# Mutating a minibinder against a Corynebacterium DUF4265 domain-containing protein

Target, the DUF4265 domain-containing protein: MNQPKRHLRSTPPSPHPSPSPRTASTVRTVTARVDPAPGRPAGVPSESLVTWDIGGGHYVIRSVPVVATHLTHGDIVACSESDGRLFVDELVLHGGGHTIRMLVDENHPGARPGLRDRLAVQLIRSGCVVEKLGHHILAIGVGPDVDSGDIGTLCDSWEDTGVVKVLG

Starting binder: MSDNEELLEGLNKFFEKFQELDDDPDYTDEELEKAMEEFEEMFDEFWSKSGNLSDEVIEFYEEVEVYQASLFDKR

Folding the sequences together gives this model.
Amino acid sequence: MNQPKRHLRSTPPSPHPSPSPRTASTVRTVTARVDPAPGRPAGVPSESLVTWDIGGGHYVIRSVPVVATHLTHGDIVACSESDGRLFVDELVLHGGGHTIRMLVDENHPGARPGLRDRLAVQLIRSGCVVEKLGHHILAIGVGPDVDSGDIGTLCDSWEDTGVVKVLG
Amino acid sequence: MSDNEELLEGLNKFFEKFQELDDDPDYTDEELEKAMEEFEEMFDEFWSKSGNLSDEVIEFYEEVEVYQASLFDKR
């Protein structure tokens, strides 16, 4: 009898339209424009996002938006080209996920080499998409198929040890 | 001045500094790295106060952090 694979053998299909792998393997960078919050000094006007081109001017967000907080990993957006750059025109479909952002203090006495990488690996193994941003940020895309309570418990346990702070 | 007001003021100064570098086609790697090191000094203050900061200040910190990293990646 053959042993089953060591990794997860079944990932349930997304409840959203599946991107076509034929053109969706094409990675495209898109720009999401961001208006500053009312009453705040000028902010960063845009965020670059990694996407999969799924055809028809539609793109699936594969990175974890941090500045463009109206967008989430797994969302489908419509984009148009201007001067060789793709810009997000509108959200077509929410992917059903959400974002957790945390600061990691790599200088903490309990933080050992590669702390942010070690946390990211654990989150990826739990089914999340994780991005390291700047020097201190982990941005976590929690998809609809991931138990968000389990992820919240994990992040809270790290916050309790003093090596991270959950933002937000 | 409240912690929120102090940090927002500091974040705005760094955001403007990074914008000046972004707008200057002749900026040097040394100029960017110095600004990034100065911004890093702000992290300890932000960390110690983050539990009591407004969402606006927290979001702006994230914006500036991402912005300075994007300038570094363009080099």

All structures and binding changes here come from a computational model, not from measurement.

## 1. E62→D

Given E62→D, the model would expect diminished binding. In helix 3 of the binder, E62 forms a salt bridge with target R101 and rests against V66, I137 and L167. Aspartate keeps the charge but is one carbon shorter, so it may lack the reach. The variant has no reliable pose to confirm this, and the starting design remains the current lead.

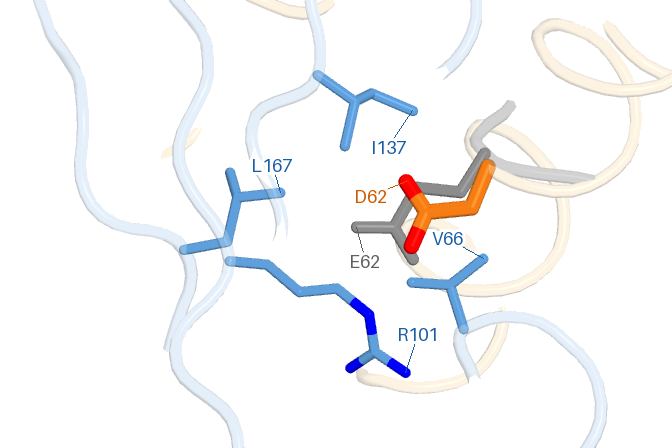
E62→D beside target V66, R101, I137 and L167, with the old side chain gray, the new one orange and the target's residues blue. Here and below, any dashes link polar atoms that lie close in one sampled model; the text counts only contacts that most of the models share.

## 2. G51→R

Flag on G51→R: possible affinity gain. The binder's loop glycine has no stable contact, whereas arginine forms a salt bridge with target D105. The pose also shifts, and binder D44 gains a hydrogen bond to target H136 as E40 loses one, so the bridge may be only part of the reason. This variant becomes the current lead.

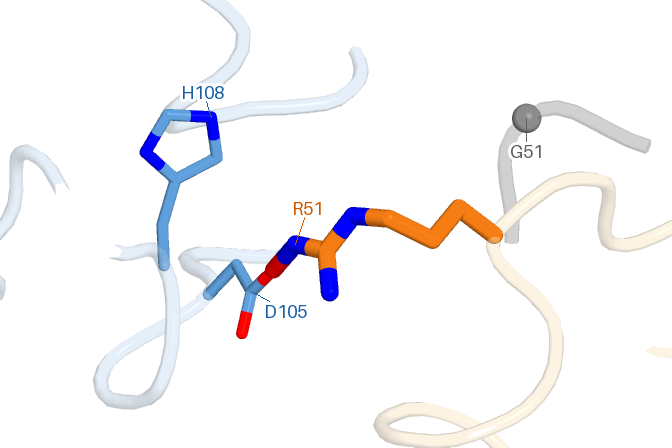
G51→R near target D105 and H108, with the old binder superposed on the new pose.

## 3. E56→Q and F60→P

The way I see it, E56→Q with F60→P is a large predicted loss for binding. In the current lead, binder F60 lies against target R40 and E56 only grazes it. The variant yields no trustworthy pose. Proline probably disrupts helix 3, although the two mutations are not separated. Neither is kept.

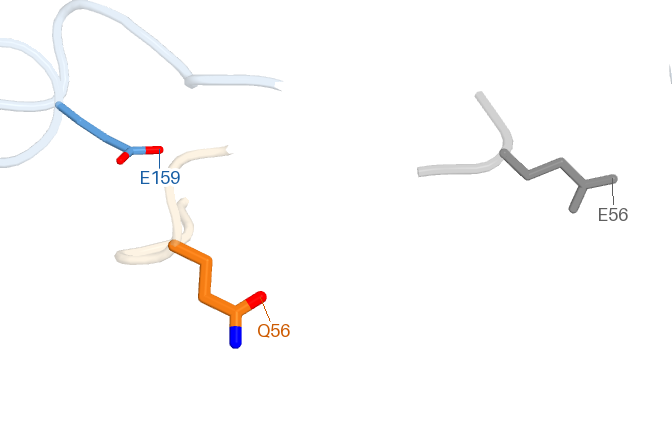
E56→Q with target E159, the variant superposed on the earlier design's pose.

## 4. D44→K and Y61→M

As a result of D44→K and Y61→M, predicted affinity decreases sharply. Binder D44, in helix 2, gives up its hydrogen bond to target H136, and the lysine sits against N107 instead. In helix 3, methionine keeps the tyrosine's contact with target L103 but loses I137. The pose moves, and either lost interaction could be responsible. Both mutations are dropped.

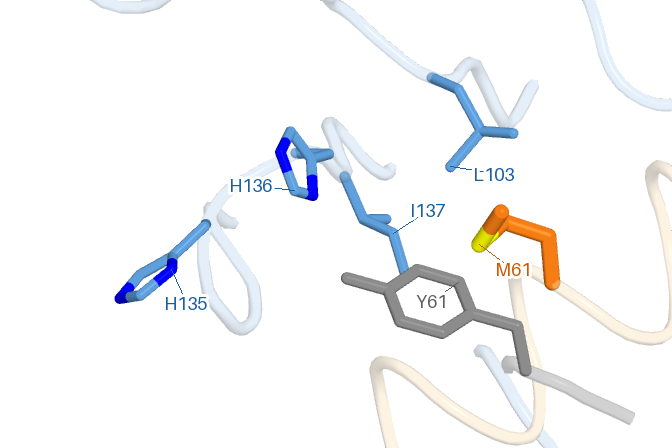
Y61→M among target L103, H135, H136 and I137.

## 5. F60→H

Variant F60→H, scored against the target: essentially no change in predicted affinity. Histidine replaces phenylalanine's packing against target R40 with a hydrogen bond to the same residue. The trade appears even, suggesting that this position accepts a polar ring. The current lead keeps F60.

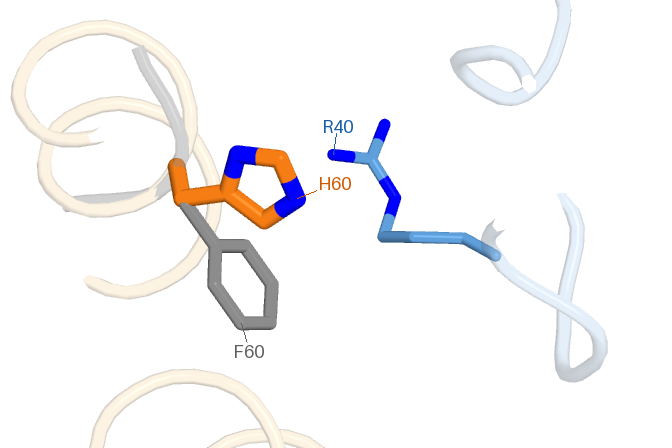
F60→H next to target R40.

## 6. D44→E and E63→L

Given D44→E and E63→L, the model would expect greatly diminished binding. The longer acid at binder position 44 loses the hydrogen bond to target H136 and approaches the like charge of D105. In helix 3, L63 touches target P45 and V67 but cannot keep glutamate's salt bridge to R40. The pose shifts, and repulsion and lost polar contacts may both contribute. The pair is discarded.

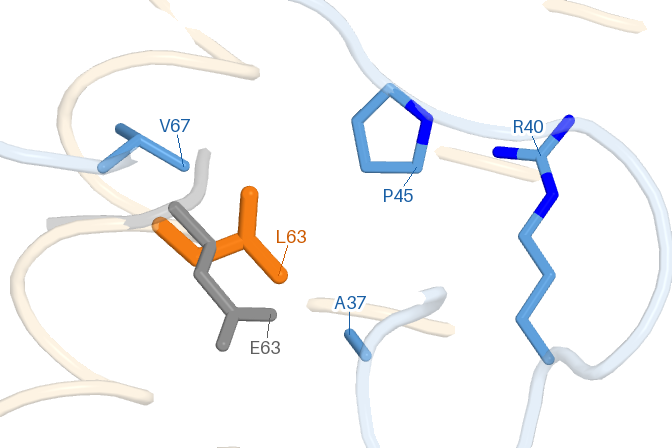
E63→L among target A37, R40, P45 and V67.

## 7. E62→F

Flag on E62→F: possible affinity gain. Phenylalanine gives up the salt bridge to target R101 but still leans on it and V66, adding L103, I137 and L167. Binder E59 takes over the bridge, and D55 meets target L167. Together with the aspartate result, this suggests that filling this largely hydrophobic patch matters more than carrying a charge. F62 joins R51 in the current lead.

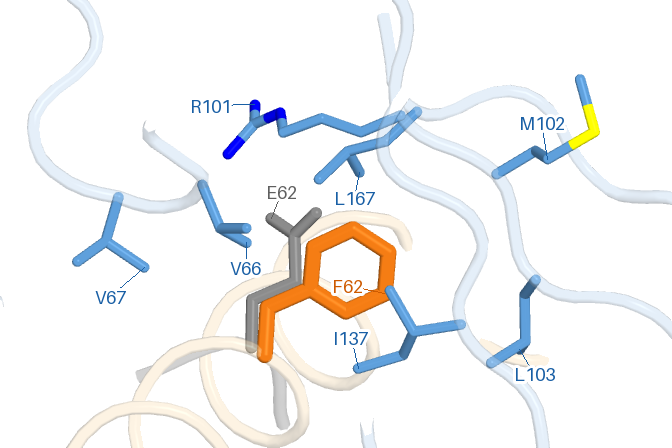
E62→F among target V66, R101, L103, I137 and L167.

## 8. E63→Q and A69→K

The way I see it, E63→Q with A69→K is a predicted gain for binding. Binder position 63 loses its salt bridge to target R40, but glutamine donates a hydrogen bond to the D35 backbone and nestles against V34, A37 and V67. Further along helix 3, lysine lies against target L133, which alanine hardly reaches. Binder D44 also gains a hydrogen bond to target H135. The credit cannot be divided, and both mutations enter the current lead.

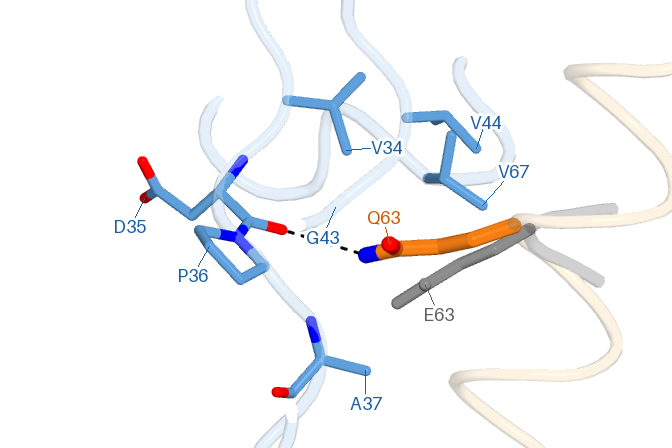
E63→Q with target V34, D35, A37 and V67.

## 9. R51→M and K69→A

As a result of R51→M and K69→A, predicted affinity decreases. Methionine in the binder's loop loses the salt bridge to target D105 and finds no lasting replacement, while alanine withdraws most of the contact with L133. Either loss could explain the drop. R51 and K69 stay.

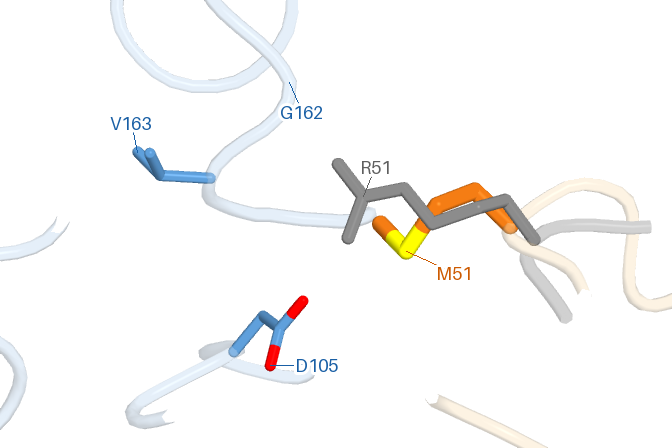
R51→M near target D105, G162 and V163.

## 10. K69→R

Variant K69→R, scored against the target: little change in predicted affinity. Arginine covers target L133 as lysine does, though it brings its positive charge close to target R9. Either long side chain seems to serve, and the current lead retains K69.

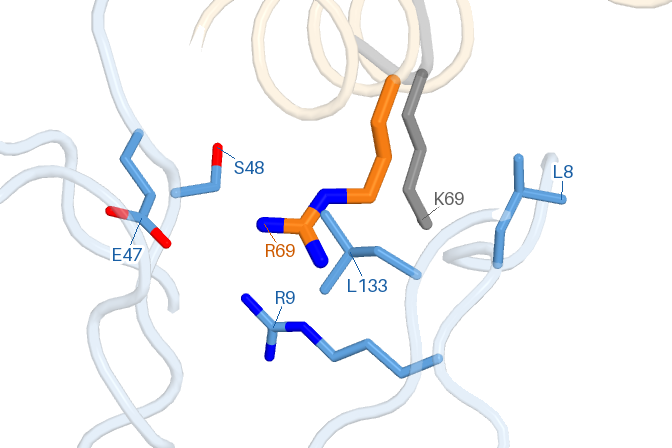
K69→R near target R9 and L133.

## 11. E40→R

Given E40→R, the model would expect roughly unaltered binding. This helix 2 residue of the binder rests on target H135 both before and after the charge reversal. Its charge therefore seems to matter little. E40 is kept.

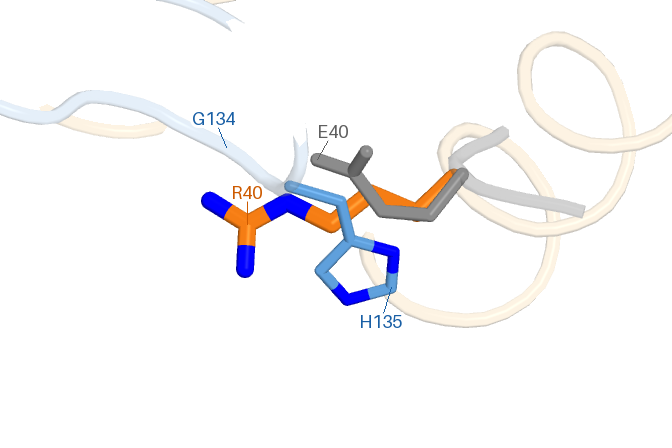
E40→R beside target G134 and H135.

## 12. E59→F

Flag on E59→F: possible no-op for affinity. In helix 3, the binder exchanges a salt bridge with target R101 for packing against V67 and T69. Binder E56 and Q63 also lose touch with target P38 and A37, respectively. Gains and losses plausibly cancel, and the current lead is unchanged.

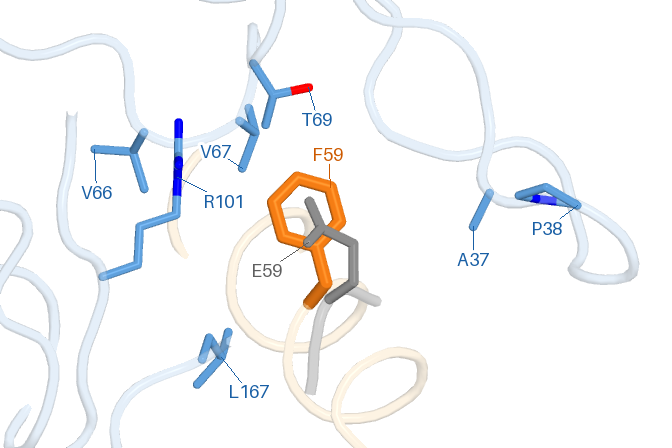
E59→F near target V67, T69 and R101.

## 13. R51→T and I58→Y

The way I see it, R51→T with I58→Y is a predicted non-event for binding. Threonine loses the salt bridge to target D105, while tyrosine in helix 3 touches the same target L103, K165 and L167 as isoleucine. Binder D55 loses its bridge to target K165, and helix 1 gains contacts with target R40 and G43. The D105 bridge thus looks dispensable here, perhaps through compensation. Neither mutation is adopted.

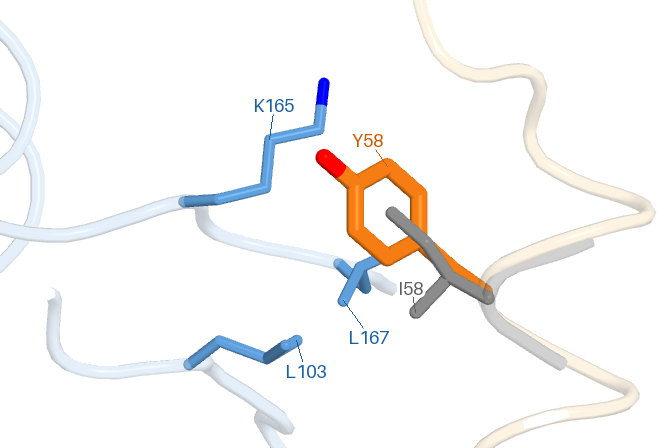
I58→Y against target L103, K165 and L167.

## 14. E40→L and F43→L

As a result of E40→L and F43→L, predicted affinity falls steeply. Binder L40 still touches target H135, but L43 loses phenylalanine's hold on L103 and H136, and binder D44 loses its hydrogen bond to target H135. Since position 40 tolerates arginine, the missing ring at 43 is the likelier cause, though it is not tested alone. The current lead stands.

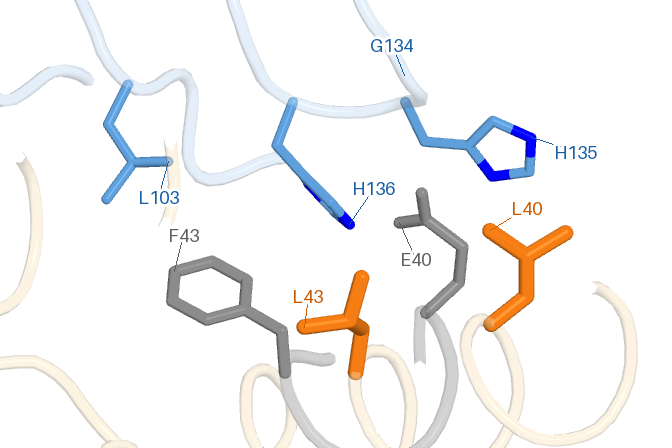
E40→L and F43→L near target L103, H135 and H136.

## 15. F15→K

Variant F15→K, scored against the target: about the same predicted affinity. In helix 1 of the binder, phenylalanine only brushes target G43, and lysine similarly skims A42, G43 and V44. The position appears peripheral, and the mutation is not kept.

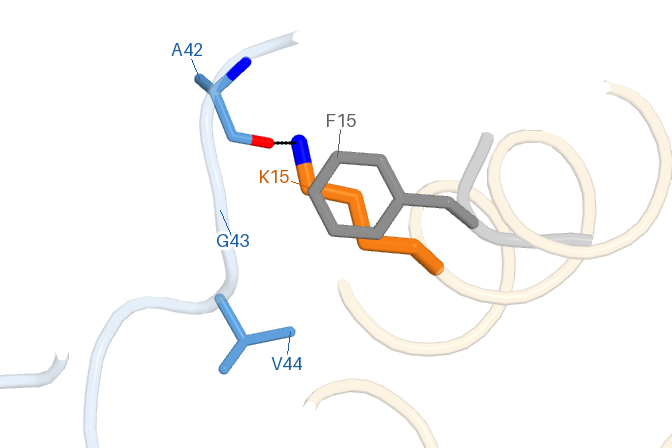
F15→K beside target A42, G43 and V44.

## What this target wants

The best design is variant 8, carrying G51→R, E62→F, E63→Q and A69→K. Its predicted binding is far better than the starting design's, and its interface is modelled with confidence.

Final binder: MSDNEELLEGLNKFFEKFQELDDDPDYTDEELEKAMEEFEEMFDEFWSKSRNLSDEVIEFYFQVEVYQKSLFDKR

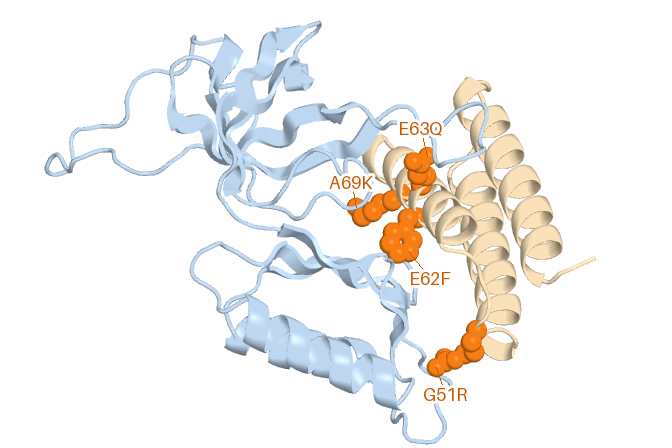
The final complex, with the target pale blue, the binder pale orange and the side chains that differ from the start as orange spheres.

The predictions favor a hydrophobic core from binder helices 2 and 3. F43, W47, I58, Y61 and F62 all converge on target L103, with helix 3 extending onto I137 and L167. The clearest evidence is at position 62, where phenylalanine beats glutamate and aspartate does worse. Aromatic rings at 43 and 61 also look worth keeping, though each is only replaced alongside another mutation.

Around this core, the model favors binder D44 hydrogen-bonding to target H135 and H136, Q63 reaching the target D35 backbone, and lysine or arginine at 69 over target L133. Binder R51 facing target D105 improves on glycine but appears replaceable. Binder positions 15, 40, 59 and 60 each tolerate a change of chemistry without benefit.

The predictions argue against shrinking the core side chains. With less certainty, because these come from paired mutations, they also disfavor proline within helix 3, leucine at 63, and lysine or glutamate in place of D44.